The target, a glycolipid-binding protein from Rhodobacterales: MVSKGVKEIMWRRIDVIGLETCALGPSDDGYKMAGAALFADTEKPLRLEYEVHCNDTWECTKAMVKKWRGINATTLCLERTIDGQWSADGQTIRNVDGLVDIDLGFTPATNTNAIKRLGLNVGDQQEFTAVWLDERTWAFKPLRQRYERLSNNKYRYVSVESGYEAQLEVDDFGLVRTYPDLWQAVI

The starting minibinder, 93 residues long: GDTTGLSFSDQWRRLMNGEGDDADRRALIADLVRKLRNKFADYEEPDPDDDSDRATAEREEYAEFQRLEAEAETLSDEAFKAWYLRAIRLFRH

The site spans target strands and loops. Binder helix 3 lies against target R136 and T137, while helix 4 and the tail meet target D15, D181, L182 and the aromatics W132, Y164, Y179 and W183. Helix 1 also reaches the site.

Every structure and binding outcome here is a computer prediction, not a measurement. Each design is compared with the template, the best design so far. Swapped residues are always the binder's, and the partners they touch are the target's.

A57 in helix 3 rests against target R136 and T137. Before A57→G goes on an order sheet, is it predicted to hurt binding?

Prediction: No, it helps, and this design becomes the template. Glycine only grazes those residues, but binder D53 now meets W138, and binder R54 forms a backbone hydrogen bond with T137. Losing the methyl may let the helix settle closer.

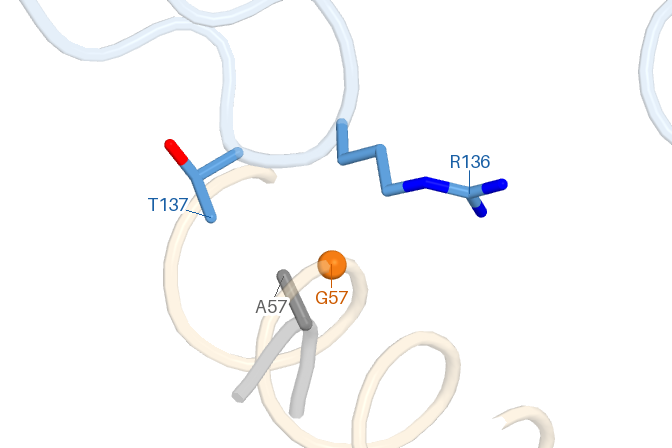
A57→G beside target R136 and T137, with the old side chain gray, the new residue orange and the target's residues blue. These views use one predicted model apiece and draw its polar contacts as dashes; some don't hold up in repeat predictions, and the text doesn't count them.

Consider R54→Y, at the helix 3 residue whose backbone bonds to target T137. Does it raise, lower or preserve predicted binding?

Prediction: It preserves it, and the template stays. Tyrosine lies against T137 and A139, perhaps making up for the lost hydrogen bond.

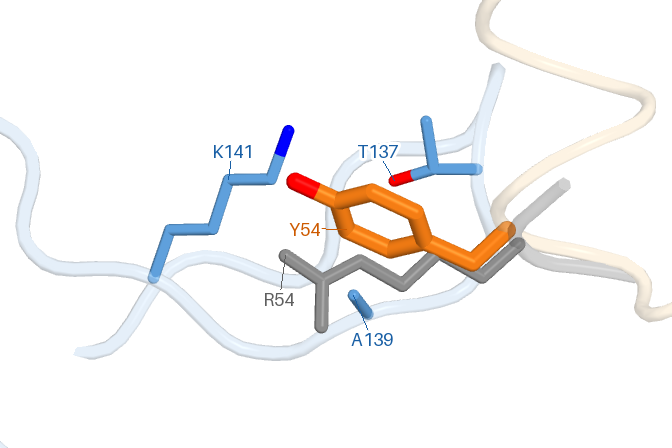
R54→Y with target T137, A139 and K141.

E58 in helix 3 only brushes target T137. True or false: E58→Y strengthens modelled binding.

Prediction: False; it is essentially unchanged, and the swap is dropped. Tyrosine's contact with T137 is just as marginal, so the larger side chain apparently finds nothing more to hold.

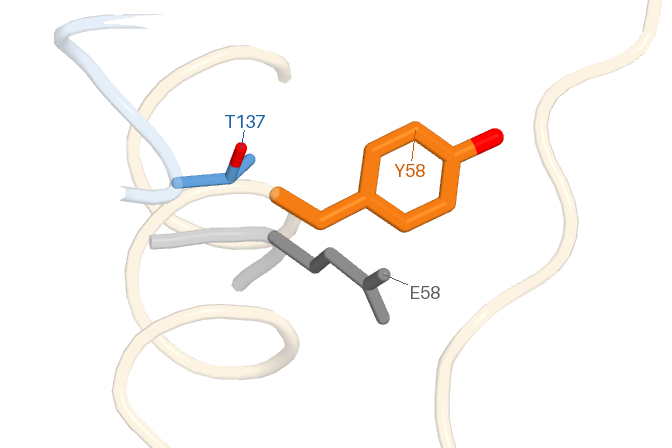
E58→Y near target T137.

The binder's R13, in helix 1, grazes target E165. Compare the R13→Q design with the template: which is predicted to bind more tightly?

Prediction: The R13→Q design, which becomes the template. Glutamine has no lasting target contact, while binder H93 trades its hydrogen bond to W132 for contact with Y157. These contacts do not clearly explain the gain.

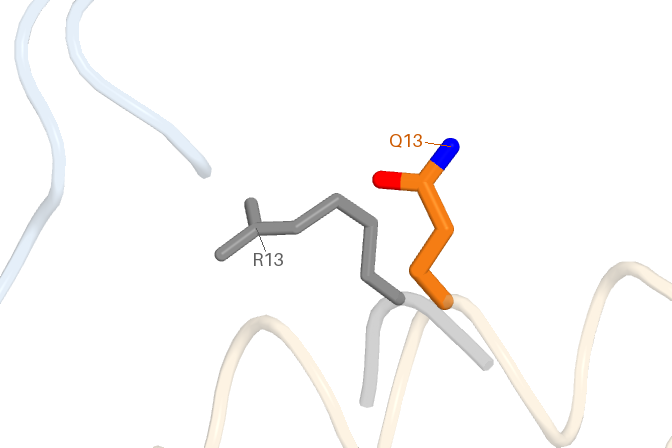
R13→Q, with the old binder laid onto the new pose and no target residue close enough to draw.

R92 in the tail forms a salt bridge with target E135, hydrogen-bonds to Y179 and the G105 backbone, and lies against Y164, L182 and W183. What would you expect R92→S to do to binding, if anything?

Prediction: Probably nothing, and the template stays. Serine keeps only the Y164 contact, and binder H93 leaves Y157. Arginine's many interactions may barely repay the cost of confining a flexible, charged side chain.

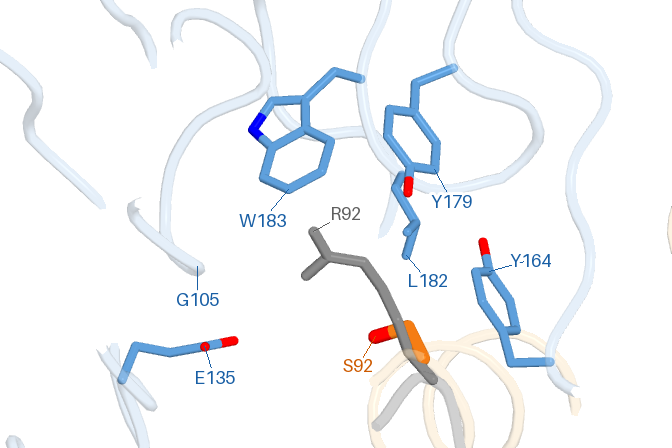
R92→S with target G105, E135, Y164, Y179, L182 and W183.

D53 in helix 3 pairs with target K67 and touches W138, while R92 holds the contacts just described. With D53→E and R92→H together, would the modelled binder hold on more firmly?

Prediction: Yes, and both swaps enter the template. E53 keeps the same partners. H92 gives up G105 and E135 but sits among Y164, Y179, L182 and W183, still bonding to Y179. Binder I88 gains L182, and binder H93 gains hydrogen bonds to D103 and S162. A compact ring may suit this aromatic patch, though neither swap is isolated.

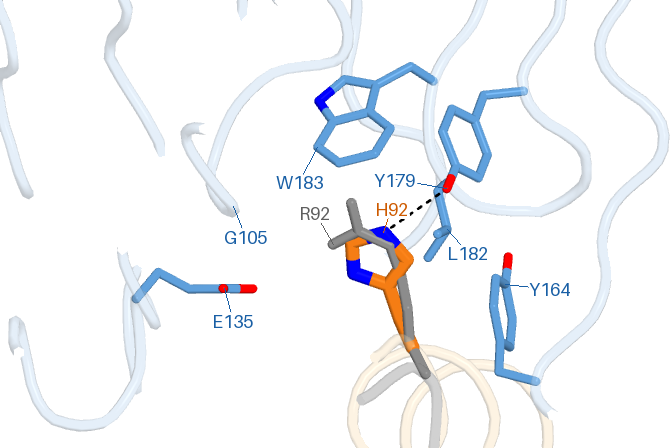
R92→H with target G105, E135, Y164, Y179, L182 and W183.

E61 in helix 3 touches target R136 near the like-charged D134, and I88 in helix 4 rests on L182. Before ordering E61→K with I88→E, should we expect binding to suffer?

Prediction: Yes, severely, so the template stays. No reliable pose emerges from which to read contacts. Placing a charge against hydrophobic L182, or lysine beside positive R136, could be responsible.

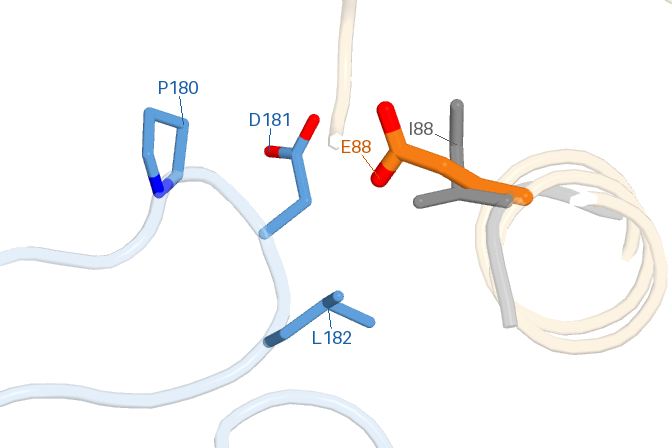
I88→E, laid onto the earlier design's pose, with target P180, D181 and L182.

Consider F91→L in helix 4, where the ring covers target S162, G163 and Y164. Does predicted binding rise, fall or hold?

Prediction: It holds, and the template keeps F91. Leucine still touches S162 and Y164 and adds a backbone hydrogen bond to S162, while binder H93 loses its own. Binder F8 reaches E165, and binder K35 reaches G163. An aromatic ring seems dispensable here.

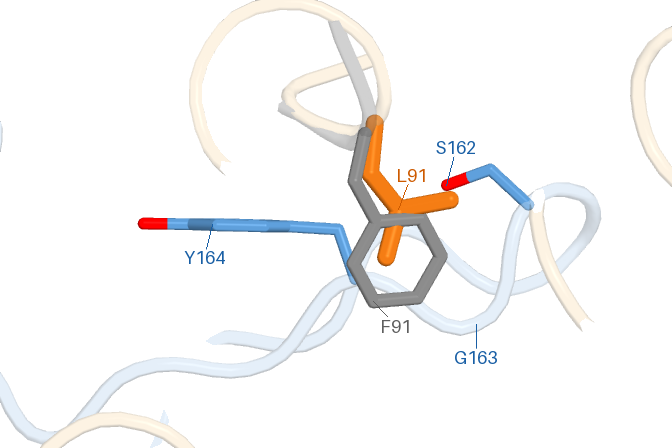
F91→L against target S162, G163 and Y164.

E61 sits by target R136 and D134, and F91 lies across S162 to Y164. True or false: E61→D with F91→Q strengthens computed binding.

Prediction: False; it gets much weaker, and neither swap is kept. D61 gains a salt bridge with R136, but Q91 touches only Y164. Binder S9 loses its bond to D181, and binder R89 leaves L182 and W183. Reduced packing may outweigh the new bridge, though either swap could be the cause.

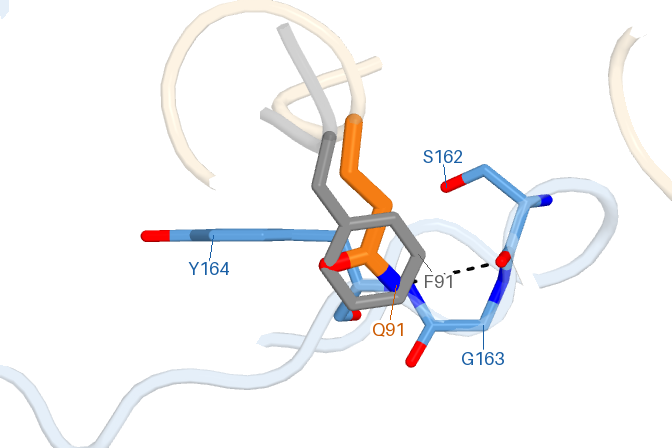
F91→Q against target S162, G163 and Y164.

E61→A alone removes the acid that touches target R136 near D134. Which is predicted to bind more tightly, this design or the template?

Prediction: Neither; they look equivalent, and the template stays. Alanine scarcely reaches R136, and binder H93 loses its backbone bond to S162. Relief from D134's repulsion may offset the lost contacts.

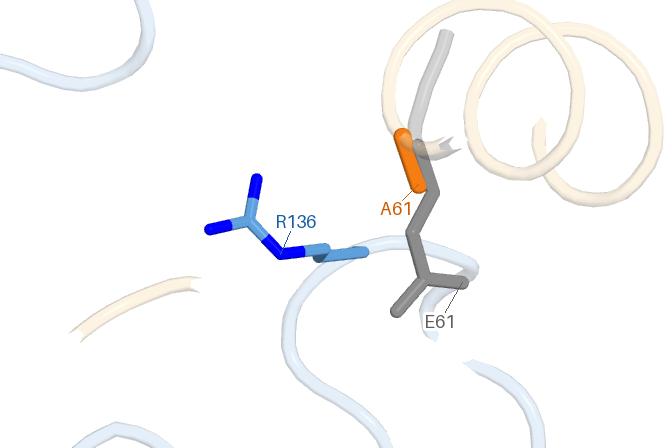
E61→A beside target R136.

E53 in helix 3 forms a salt bridge with target K67 and leans on W138. What effect on binding, if any, would you expect from E53→V?

Prediction: Probably none, and E53 remains in the template. Valine loses the bridge but still meets W138, suggesting that the charge pair adds little.

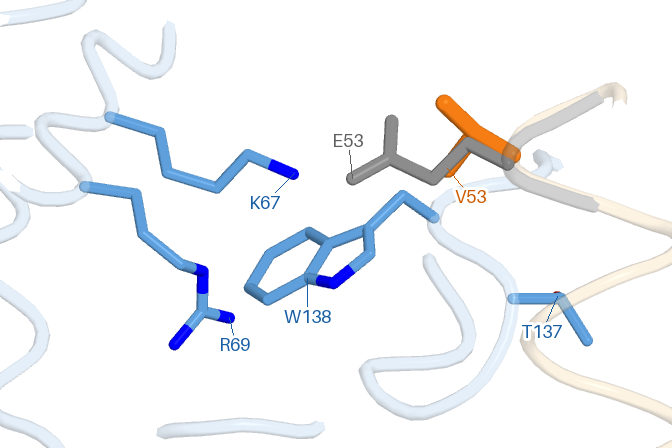
E53→V with target K67, R69, T137 and W138.

The terminal H93 hydrogen-bonds to target D103 and W132, nestles against W132, L143 and Y157, and makes a backbone bond to S162. Would H93→F give a firmer predicted hold?

Prediction: No, a far weaker one, so the template stays. Phenylalanine moves to Y164, L182 and W183, and helix 4's contacts rearrange. Its ring cannot make histidine's hydrogen bonds, which probably help seat the tail.

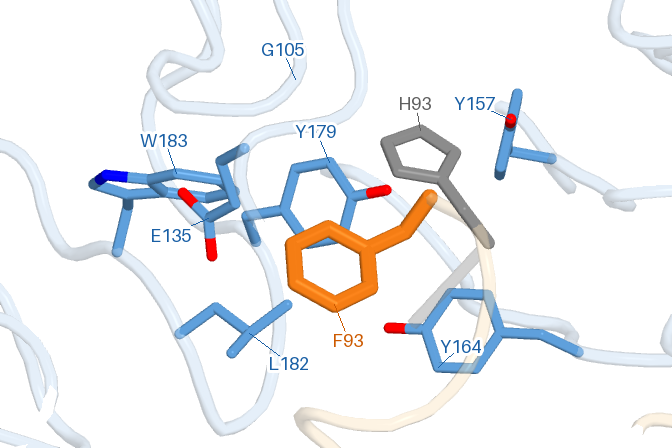
H93→F with target G105, E135, Y157, Y164, Y179, L182 and W183.

L85 in helix 4 lies against target D15 and D181. Before L85→F is ordered, is it expected to hurt binding?

Prediction: No, it is essentially neutral, and the template keeps leucine. The ring retains both partners and adds I14. Binder R89 leaves L182 and W183 and gains a backbone bond to R136, so gains and losses may cancel.

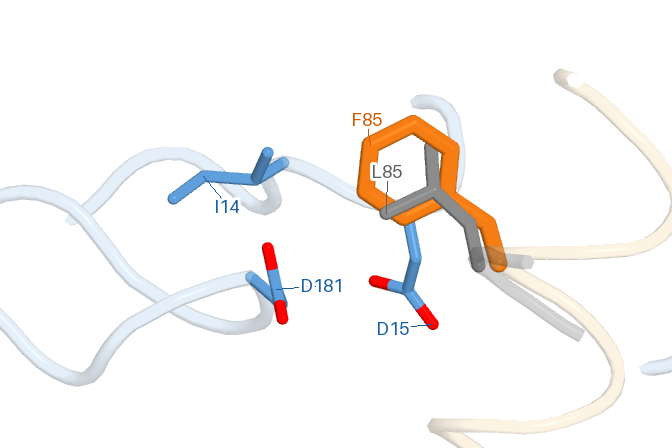
L85→F with target I14, D15 and D181.

Consider E58→L with L85→K, where E58 skims target T137 and L85 rests on D15 and D181. Does the pair raise, lower or preserve modelled binding?

Prediction: It lowers it sharply and is dropped. L58 settles on T137, but K85 only brushes I14 and D15, forming no salt bridge despite the nearby acids. Binder R54 loses A139, and binder R89 loses L182. Lost packing at 85 is a plausible cause, though not isolated.

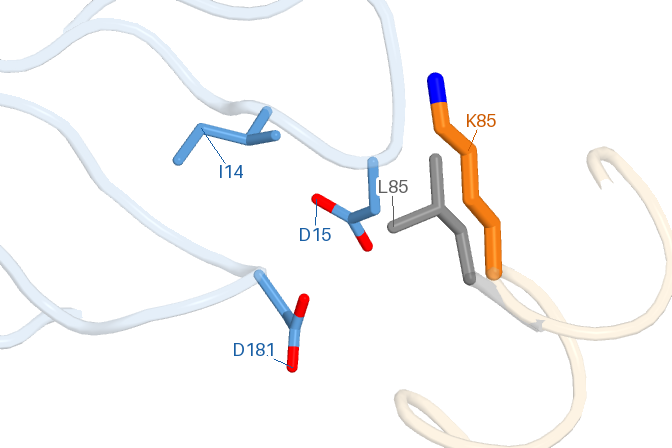
L85→K with target I14, D15 and D181.

F91 spans target S162, G163 and Y164. True or false: F91→H strengthens predicted binding.

Prediction: False; it is about the same, and the template stays. Histidine touches S162 and Y164 and hydrogen-bonds to their backbones, while binder H93 loses its bonds to D103 and S162. Like leucine, and unlike glutamine, it covers both S162 and Y164, which may be what matters.

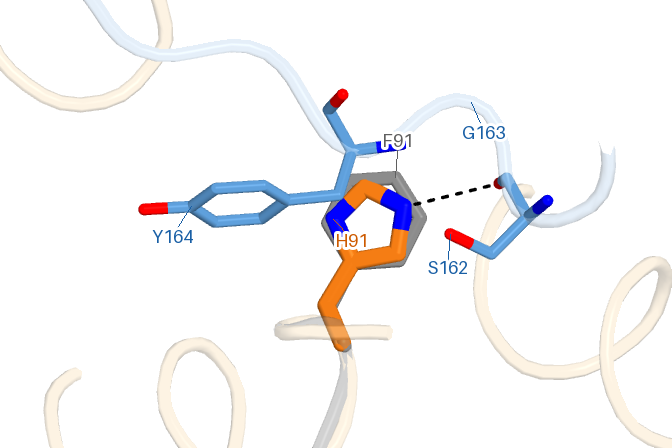
F91→H against target S162, G163 and Y164.

R54 now touches target T137 and A139 near the like-charged K141, and Y84 in helix 4 both presses on and hydrogen-bonds to D181. Which has the tighter computed binding, the template or a design with R54→E and Y84→H?

Prediction: The template, which stays. E54 keeps T137 and A139 without the repulsion. H84 still bonds to D181 but no longer presses on it, and the bonds from binder S9 to D181 and binder H93 to S162 disappear. A looser fit around D181 may explain this, but the swaps are not separated.

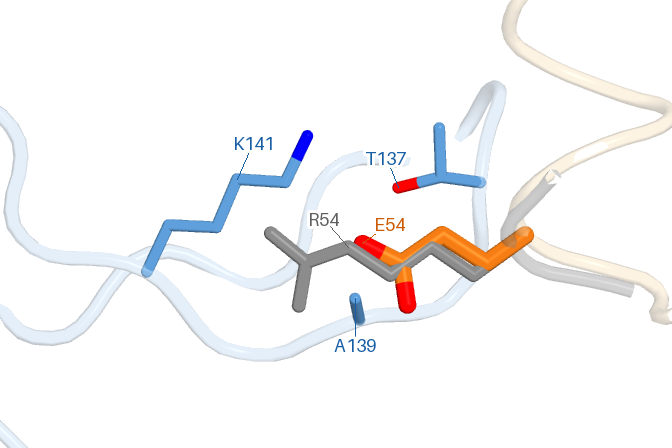
R54→E with target T137, A139 and K141.

In helix 4, R89 forms a salt bridge with target D15 and touches L182, W183 and the target's like-charged R13, while L90 grazes R136. What would you expect R89→K with L90→F to do to binding?

Prediction: Probably weaken it greatly, so neither is kept. K89 pairs with E135 instead of D15, F90 meets R136, and binder S9 and Y84 both lose D181. Together, the swaps seem to draw the binder away from those two aspartates.

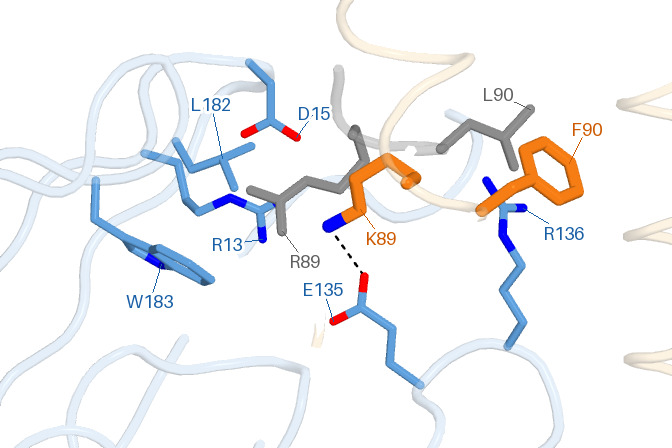
R89→K and L90→F with target R13, D15, E135, R136, L182 and W183.

R89 links target D15 with L182 and W183, and H93 bonds to D103 and W132. Had the binder carried R89→I and H93→L, would its predicted hold be firmer?

Prediction: No, far less firm, and the template stays. The pose shifts: I89 keeps only L182, L93 skims W132, D134 and L182, and binder S9 and Y84 lose their bonds to D181. Nonpolar side chains probably cannot replace the directional bonds that position this end.

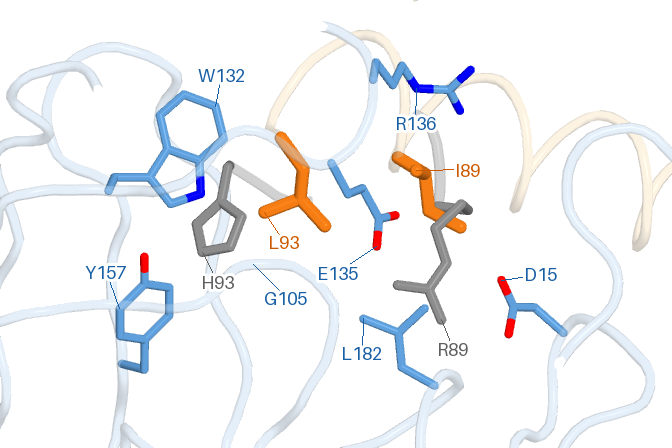
R89→I and H93→L with target D15, G105, W132, E135, R136, Y157 and L182.

The best design overall carries R13→Q, D53→E, A57→G and R92→H, and is predicted to bind far better than the start: GDTTGLSFSDQWQRLMNGEGDDADRRALIADLVRKLRNKFADYEEPDPDDDSERATGEREEYAEFQRLEAEAETLSDEAFKAWYLRAIRLFHH

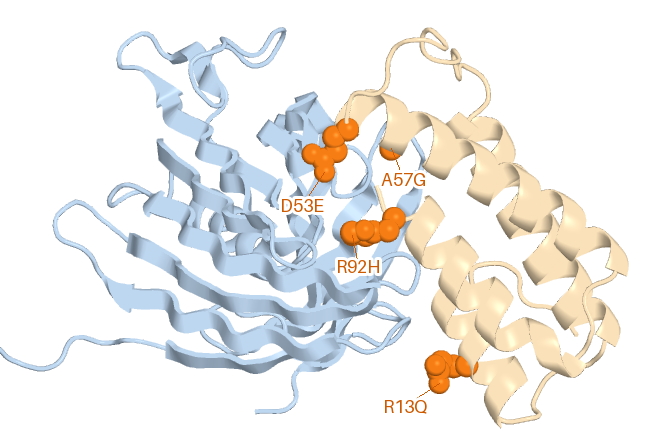
The final complex, with the target pale blue, the binder pale orange and side chains that differ from the start as orange spheres.

The predictions favor an interface carried by helix 4 and the tail. They favor histidine at binder position 93 for target D103 and W132, and arginine at 89 for D15. Binder Y84 and S9 hold target D181, with hydrophobic side chains alongside at 85 and 88. Of these preferences, only H93 is established by a single swap. Position 91 accepts phenylalanine, leucine or histidine covering target S162 and Y164, and histidine at 92 appears to suit the aromatic patch.

Elsewhere on the binder, the predictions favor glycine at 57 and glutamine at 13, while 53, 54, 58 and 61 tolerate the single swaps tried. They argue against nonpolar replacements for H93 and, on the evidence of paired swaps, against charges at 85 or 88, replacing R89, combining D61 with Q91, or disturbing the hydrogen bonds to target D181.